# Mutating a nanobody against a bacterial dioxygenase

The target is a bacterial protein of the phytanoyl-CoA dioxygenase family.

Target sequence: MIGPDIKLYQDQLFMKPARVGSRQPYHQDQPLGFHVDPPDMVTCWAPMDRASVENGCLWVLPGTHRSGVIPKEKWKEYEAQSLAGQLTGEEKAIELEVGDCSFHHGLLLHSSRANSSPQRRRGYATHYVSSHCRYTGPSGKSDALLMRGRSIPGRV

Starting nanobody, numbered sequentially along the chain: QVQLVESGGGLVQAGDSLRLSCAASGRTSGIDRMAWFRQAPGKEREFVAAIYLIDGYTYYADSVRGRFTISKDNAKNTVNLRMNSLKSEDTAIYYCAAAVITRTGGSYVRSIYTYWGQGTQVTVSS

This is the structural model for those sequences.
């Protein structure tokens, strides 16, 4: 998906507490602080507890990464269209067992819903970029970790 | 399977208010969201309002925003539509619908409006 030269940009642990875990509306990952150009990134999401519709698994809009960066103010429109049954593309939930993972492009629209179940739901996200991306962050210097292949001088 | 039964329709005057109710029964644990649609004579069915059952997030068609309110009562498995400031163009059969979680194999799950009520007539006279 992003080539043979790969760096780990960031990892994150997420938890939706039992019964009260909040929804995350449709969004793209890359515009939320991943300072890379081009946006050659993929997120791996691995459940640390079984992920189901009842406890807030991921929902995706397949193919939406091909639309490029979508202005953040328009993300709410996708949530509204889902509610109204008016999405032009098919919306899919991704249920995963512990030991599974999913990969999604950094520009894919995705969401997660509330956790209404009596158990917590933990997920571990790792965000990977091509070593060939330019770093555009304010520090001018990336600290991404080489995972595969080679580093490129002057890049992430 | 899920059965949906609407109630509360009737004949009212323009400017009046009306409350519709939709009771869901059967295997309701798979319901993701509920909605109201309406169909006027000779027209296509159109979306009115929807609510996610998990967190109460709501959305309204532009033609009813600010006048109609959708709400849920989890204890009774009901969804209500309070309709204020009714106009003659609100005259229609109002349908309750439920979008249920449908497994399509593997890890993927879909949610589409599968169950529909029989409808309740709302008539707004001028």
């Amino acid at each position: 998906m992003i080539g043979p030269d790969i760096k780990l940009y960031q990892d994150q642990l997420f938890m939706k507490p039992a019964r009260v875990g909040s929804r995350q509306p449709y969004h793209q990952d890359q515009p939320l602080g991943f300072h890379v150009d081009p946006p050659d990134m993929v997120t791996c999401w691995a459940p640390m507890d079984r992920a189901s519709v009842e406890n807030g698994c991921l929902w995706v809009l397949p193919g939406t990464h091909r639309s490029g960066v979508i202005p953040k103010e328009k993300w709410k429109e996708y949530e509204a269209q889902s509610l109204a049954g008016q999405l032009t593309g098919e919306e899919k939930a991704i249920e995963l067992e512990v030991g599974d993972c999913s990969f999604h492009h950094g520009l894919l629209l995705h969401s997660s819903r509330a956790n209404s179940s009596p158990q917590r739901r933990r997920g571990y996200a790792t965000h990977y970029v091509s070593s060939h991306c330019r770093y555009t962050g304010p520090s001018g210097k990336s600290d991404a970790l080489l995972m595969r292949g080679r580093s490129i001088p002057g890049r992430v | 399977q899920v059965q949906l039964v609407e109630s509360g329709g009737g004949l009212v005057q323009a400017g009046d208010s009306l409350r519709l109710s939709c009771a869901a029964s059967g295997r309701t644990s798979g319901i993701d969201r509920m909605a109201w649609f309406r169909q006027a004579p000779g027209k296509e069915r159109e979306f009115v309002a929807a609510i996610y059952l998990i967190d109460g997030y709501t959305y309204y068609a532009d033609s009813v925003r600010g006048r109609f309110t959708i709400s849920k009562d989890n204890a009774k498995n009901t969804v209500n539509l309070r309709m204020n400031s009714l106009k003659s163009e609100d005259t229609a059969i109002y349908y309750c619908a439920a979008a249920v979680i449908t497994r399509t194999g593997g890890s993927y799950v879909r949610s589409i409006y599968t169950y529909w009520g029989q409808g309740t007539q709302v008539t707004v006279s001028s």

None of these binders has been made or tested, so every structure and binding effect is a prediction.

1. The mutation Arg103→His falls in the binder's CDR3, where the arginine forms a salt bridge with target Glu95. Computed binding drops sharply from the starting design, our baseline. The mutant has no reliable bound structure, but histidine is shorter and mostly uncharged at neutral pH, so it probably cannot sustain the bridge.

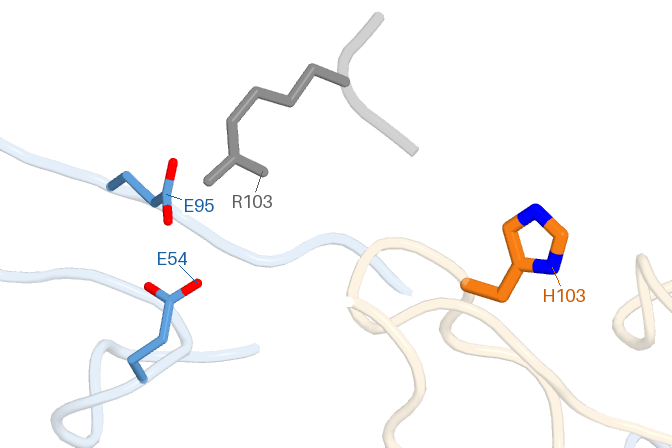
Arg103→His overlaid on the baseline pose near target Glu54 and Glu95, with the old side chain gray, the new one orange and target residues blue. The close-ups each come from a single predicted structure, whose polar contacts are dashed; some don't hold up in repeat predictions, and the text doesn't count them.

2. This mutant combines Thr58→Ser in CDR2 with Arg103→Pro and Ser107→Pro in CDR3. In the baseline, Thr58 grazes target Leu83, Arg103 pairs with Glu95, and Ser107 hydrogen-bonds to the Glu95 backbone. Predicted binding is much weaker, and no dependable complex emerges. Proline lacks both a charge and a backbone NH, so either proline could do harm, but the three effects cannot be separated.

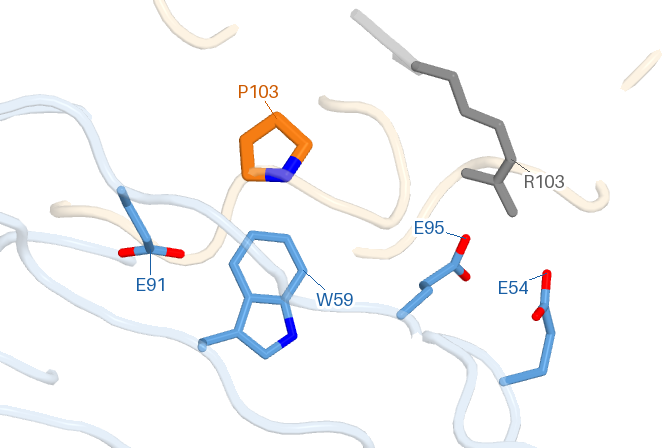
Arg103→Pro superimposed on the baseline pose, with target Glu54, Trp59, Glu91 and Glu95.

3. Asp32→Arg reverses the charge of a CDR1 residue that forms a salt bridge with target Arg113. The change is predicted to weaken binding greatly. The mutant's placement is uncertain, but the likely cause is that an attractive pair has become two positive charges facing each other.

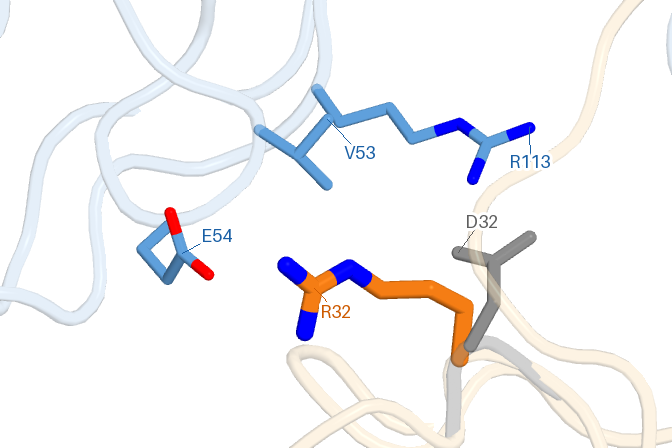
Asp32→Arg set on the baseline pose beside target Val53, Glu54 and Arg113.

4. In CDR2, Ile54→Tyr enlarges a side chain that only brushes target Val53, Ala114 and Ser116. Computed binding stays about level, and the baseline is kept. The tyrosine rests against target Val53 and Glu54, and its backbone hydrogen-bonds to Ser116. Meanwhile, binder Tyr52 loses its hydrogen bond to target Arg113, and binder Tyr57 loses contact with Glu79. Gains and losses may simply cancel.

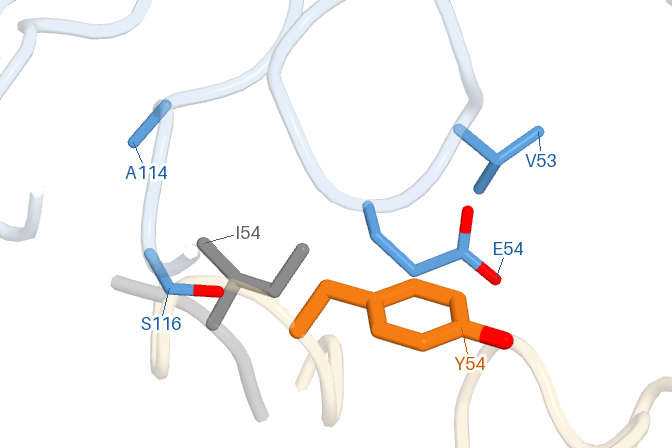
Ile54→Tyr with target Val53, Glu54, Ala114 and Ser116.

5. Ser111→Tyr replaces a small CDR3 residue that lies against target Trp59. The mutant is expected to be a far weaker binder. No trustworthy arrangement is found for it, so we can only infer that the space beside Trp59 is too tight for an added ring.

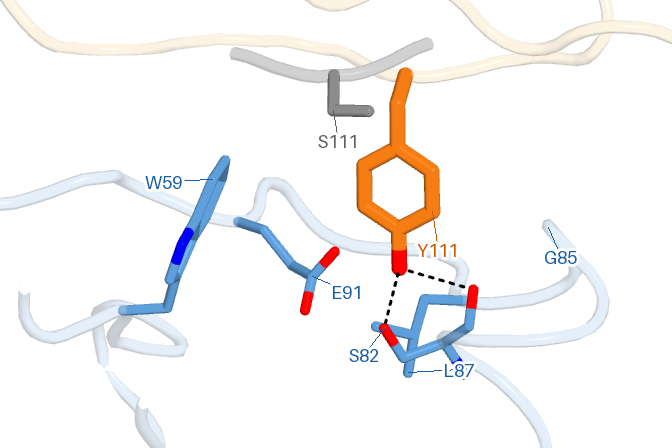
Ser111→Tyr with target Trp59, Ser82, Gly85, Leu87 and Glu91.

6. Ser107→His alters the CDR3 serine that hydrogen-bonds to the backbone of target Glu95 through both its main chain and its side chain. Computed binding goes down, and the binder's position becomes uncertain. A bulky imidazole probably cannot stand in for a small hydroxyl so close to the target's backbone.

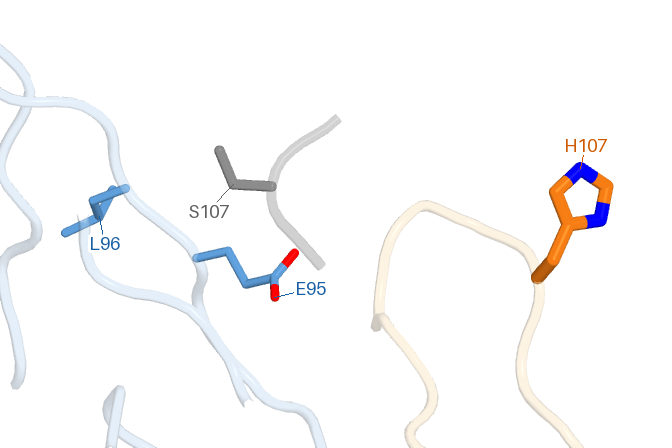
Ser107→His overlaid on the baseline pose near target Glu95 and Leu96.

7. Arg33→Phe in CDR1 comes together with Asp55→Arg and Tyr57→Arg in CDR2. Arg33 hydrogen-bonds to the backbone of target Ser82 and touches Leu83. Asp55 pairs with target Arg23 and touches Ala114, while Tyr57 lies against Arg23, Glu79 and Leu83. Predicted binding is far weaker, with no well-defined complex. Two new positive charges near Arg23 are a plausible cause, as is the loss of a hydrogen-bond donor at position 33, but no single mutation can be blamed.

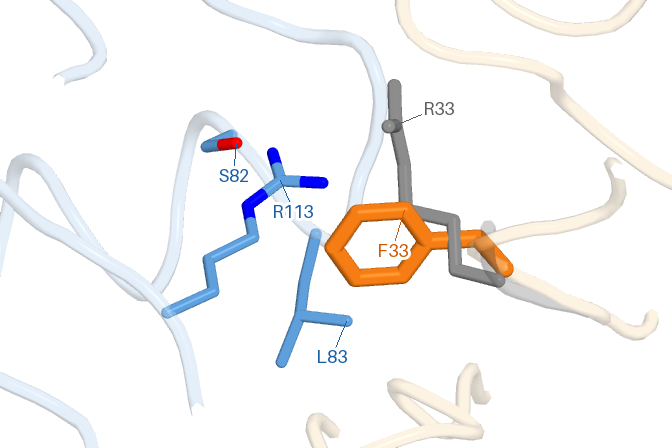
Arg33→Phe superimposed on the baseline pose, with target Ser82, Leu83 and Arg113.

8. Arg33→Lys keeps the positive charge of the CDR1 residue that contacts target Ser82 and Leu83 and sits near the like-charged Arg113. Computed binding goes up, and this mutant becomes the baseline. Lysine preserves those contacts, remains near Arg113, and adds a salt bridge with target Glu91. Its more compact charged group probably fits this spot better, with the new bridge helping to offset the nearby repulsion.

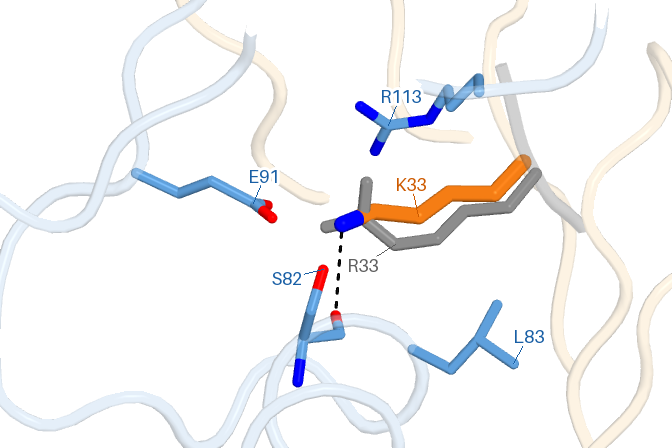
Arg33→Lys among target Ser82, Leu83, Glu91 and Arg113.

9. Arg103→Pro now appears alone. In the current baseline, this CDR3 arginine forms salt bridges with target Glu54 and Glu95. The mutation is predicted to weaken binding severely and leaves no reliable bound structure. Proline may distort the loop, but histidine fares very poorly here too, so the simplest shared explanation is the loss of a long, positive side chain next to acidic residues.

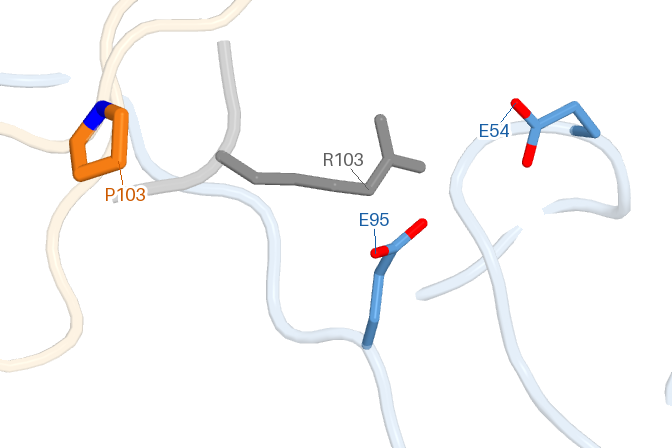
Arg103→Pro set on the baseline pose near target Glu54 and Glu95.

10. Here Ile54→Gly in CDR2 joins Ile101→Val and Tyr108→Lys in CDR3. In the baseline, Ile54 contacts target Glu54 and Ser116, Ile101 contacts Val53 and Trp59, and Tyr108 lies against Lys92 and Ile94. Predicted binding is stronger, and all three mutations carry forward. Gly54 only skims Ser116, Val101 keeps the contact with Val53, and Lys108 sits near the like-charged target Lys92. These sparser contacts do not explain the gain, and no one mutation can take the credit.

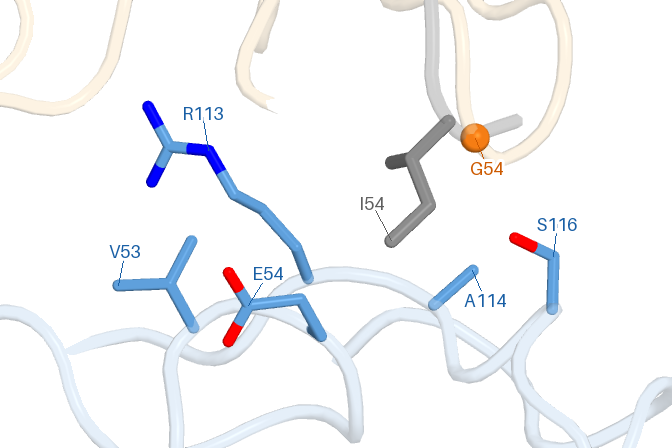
Ile54→Gly with target Val53, Glu54, Arg113, Ala114 and Ser116.

11. Asp55→Ser removes the charge from the CDR2 residue that bridges to target Arg23 and touches Ala114. Computed binding falls steeply. Serine hardly reaches either partner, and binder Tyr52 also loses its contact with Arg23. The aspartate may therefore do two jobs, attracting the arginine and holding it where the tyrosine ring can lie against it.

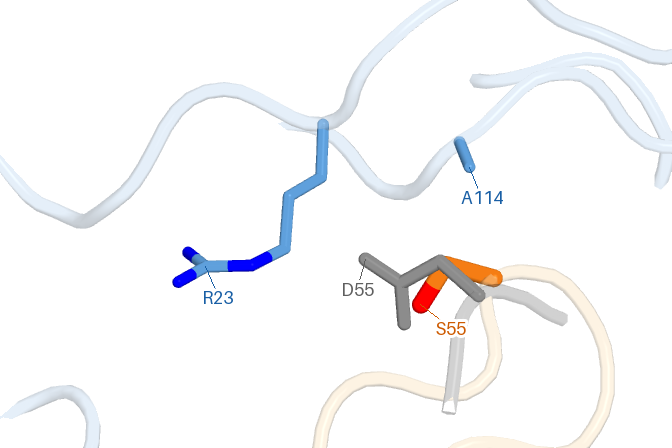
Asp55→Ser beside target Arg23 and Ala114.

12. Ile51→Val shortens a CDR2 side chain in only marginal contact with target Leu83. Predicted binding is essentially unchanged, so the baseline stands. Valine makes the same faint contact, which suggests that the missing carbon contributes little to the interface.

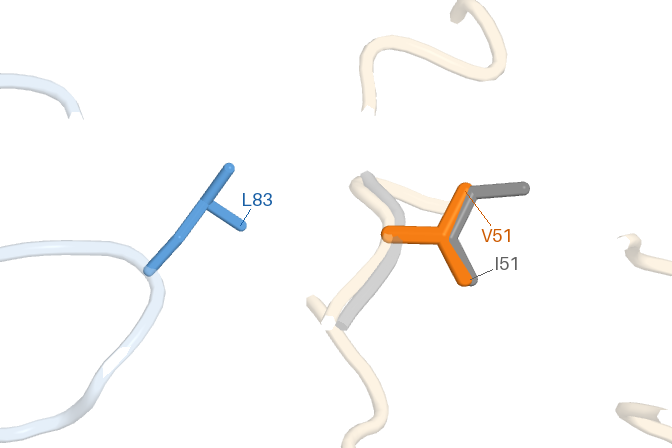
Ile51→Val near target Leu83.

13. Ala50→Trp puts the largest side chain at a CDR2 position where a methyl group meets target Leu83. We expect a much weaker binder from this mutant, which cannot be placed on the target with confidence. The alanine probably leaves room for Leu83 to settle into the binder's surface, and an indole would fill that room.

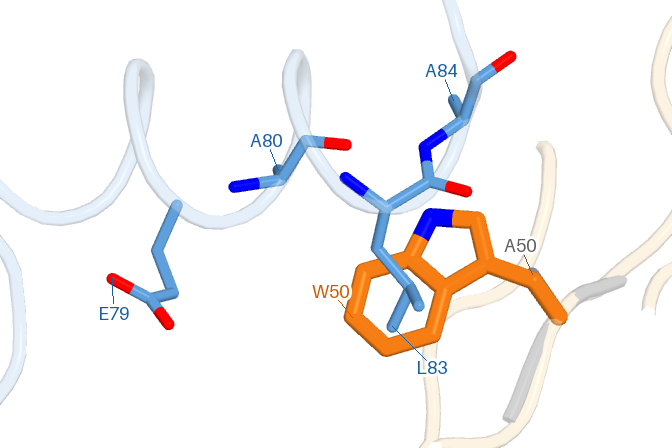
Ala50→Trp overlaid on the baseline pose, with target Glu79, Ala80, Leu83 and Ala84.

14. Tyr52→Phe removes a hydroxyl in CDR2. The tyrosine lies against target Arg23, Leu83 and Arg113 and hydrogen-bonds to Ser82 and Arg113. Computed binding holds about steady, and the baseline keeps its tyrosine. Phenylalanine loses the hydrogen bonds but retains the ring contacts, so the ring appears to matter more. A hydroxyl must give up bonds to water on binding, which can leave little net gain.

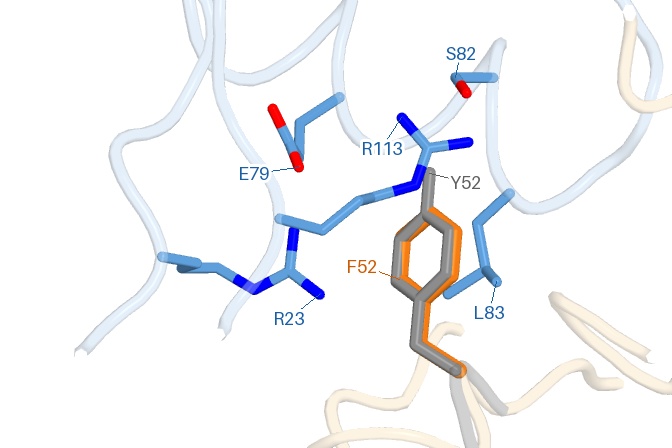
Tyr52→Phe among target Arg23, Glu79, Ser82, Leu83 and Arg113.

15. Leu53→Trp enlarges a CDR2 residue that has no consistent contact with the target. The mutation is predicted to strengthen binding and enters the baseline. Tryptophan makes no lasting contact either, but other residues shift. Binder Lys33 gains a hydrogen bond to target Ser82, and binder Tyr52 now touches and hydrogen-bonds to target Glu79, which Tyr57 releases. The benefit may be indirect, coming from a changed shape of the binder's loops.

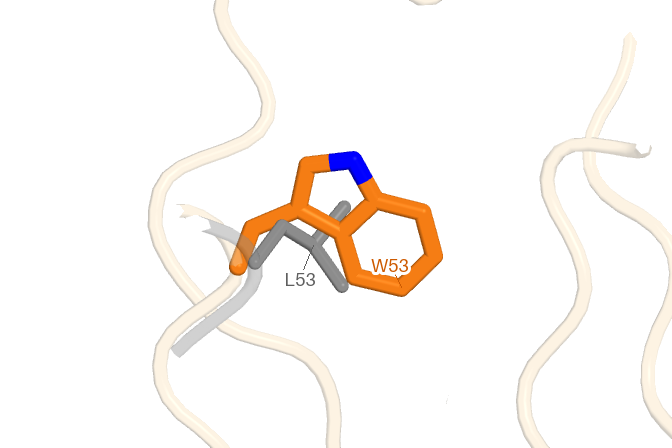
Leu53→Trp, with no target residue close enough to draw.

16. Gly106→Asp adds a negative charge at a CDR3 position without a regular partner on the target. Computed binding hardly moves, and the glycine stays. The aspartate finds no partner either and probably faces solvent, where its charge makes little difference.

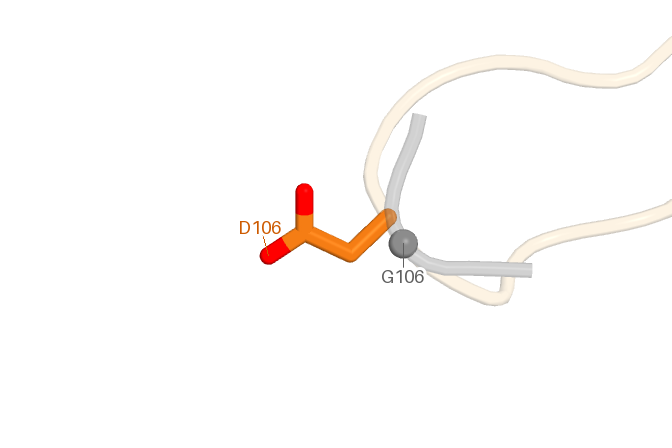
Gly106→Asp, with no target residue near enough to show.

17. Asp55→Leu places a hydrophobic side chain at the CDR2 position that pairs with target Arg23 and touches Ala114. Predicted binding is weaker. Leucine contacts target Val20 and Ala114, but the salt bridge is gone, and binder Tyr52 loses its hydrogen bond to Ser82. The drop is smaller than with serine, perhaps because hydrophobic contact partly compensates. Both results point to a need for negative charge here.

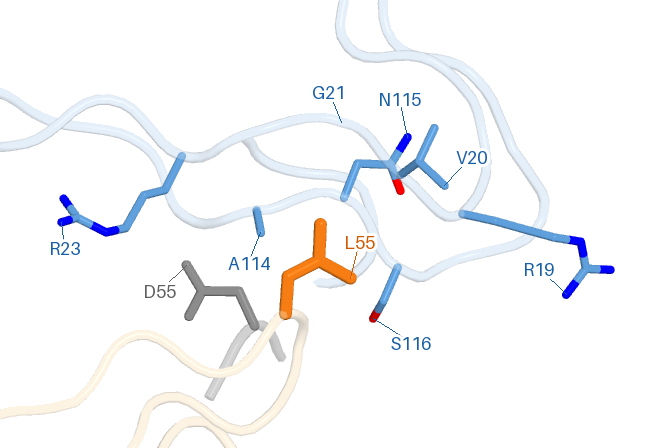
Asp55→Leu with nearby target residues including Val20, Arg23 and Ala114.

18. Tyr113→Lys replaces a CDR3 tyrosine that hydrogen-bonds to the backbone of target Leu83 and lies against Leu83 and Gly85. Computed binding rises, and the mutation is kept. The lysine has no persistent target contact. In CDR1, however, Gly30 gains a backbone hydrogen bond to target Glu54, Asp32 meets Trp59, and Lys33 settles against Ser82. In CDR3, Val109 lets go of target Ala93, and Arg110 of Glu90. Removing the ring may allow the binder to sit differently, although the cause of the gain is uncertain.

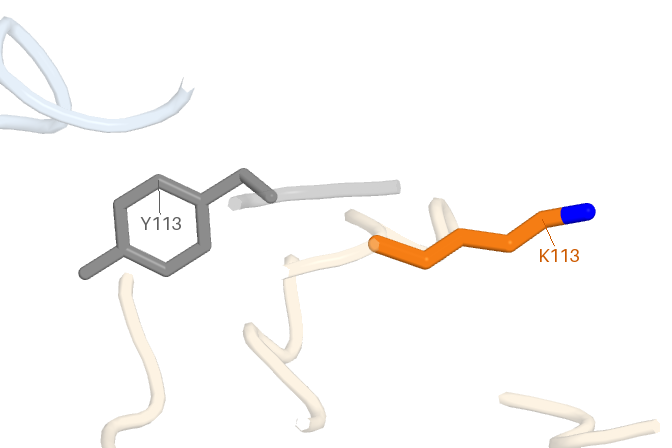
Tyr113→Lys with the previous binder overlaid on the new pose, and no target residue close enough to draw.

The best design overall is mutant 18, which carries Arg33→Lys, Leu53→Trp, Ile54→Gly, Ile101→Val, Tyr108→Lys and Tyr113→Lys. Its predicted binding is far stronger than that of the starting design, and its interface is modelled with confidence.

Final sequence: QVQLVESGGGLVQAGDSLRLSCAASGRTSGIDKMAWFRQAPGKEREFVAAIYWGDGYTYYADSVRGRFTISKDNAKNTVNLRMNSLKSEDTAIYYCAAAVVTRTGGSKVRSIKTYWGQGTQVTVSS

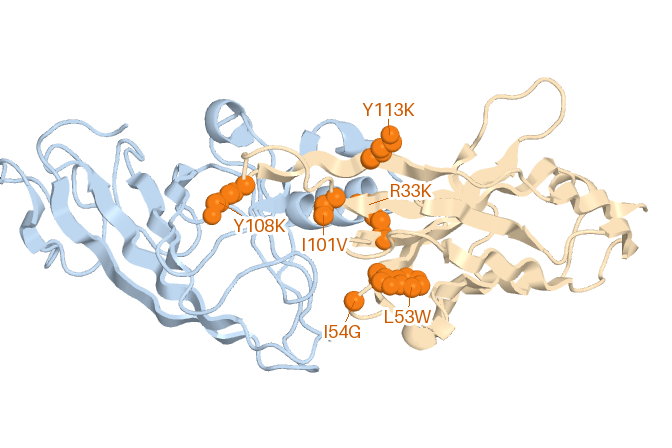
The whole final complex, with the target pale blue, the binder pale orange and the side chains that differ from the start as orange spheres.

What does this target want from a binder? Above all, the predictions favor matched charges: Asp32 for target Arg113, Asp55 for target Arg23, and Arg103 for target Glu54 and Glu95. At position 33 they prefer lysine, which reaches target Glu91 while bonding to Ser82.

Around the helical target residue Leu83, the predictions favor a close fit, supplied by Phe47 of the binder's framework together with Ala50, Tyr52, Tyr57 and Tyr59. Alanine suits position 50, and either tyrosine or phenylalanine serves at 52.

CDR3 follows the target's strand from Glu91 to Ile94 and the loop beyond it, in a register that has shifted since the start. In the final model, binder Lys108 and Arg110 pair their backbones with target Glu95 and Ala93, and form salt bridges with Asp100 and Glu95, respectively. Binder Val101 and Ile112 give hydrophobic cover to target Trp59. Trp53 and Lys113 are also favored, apparently through indirect effects, while binder positions 51 and 106 tolerate the changes tried.

The predictions argue against reversing the charge at binder position 32, removing it at 55 or 103, and adding bulk at 50 or, at least in the starting register, at 107 or 111.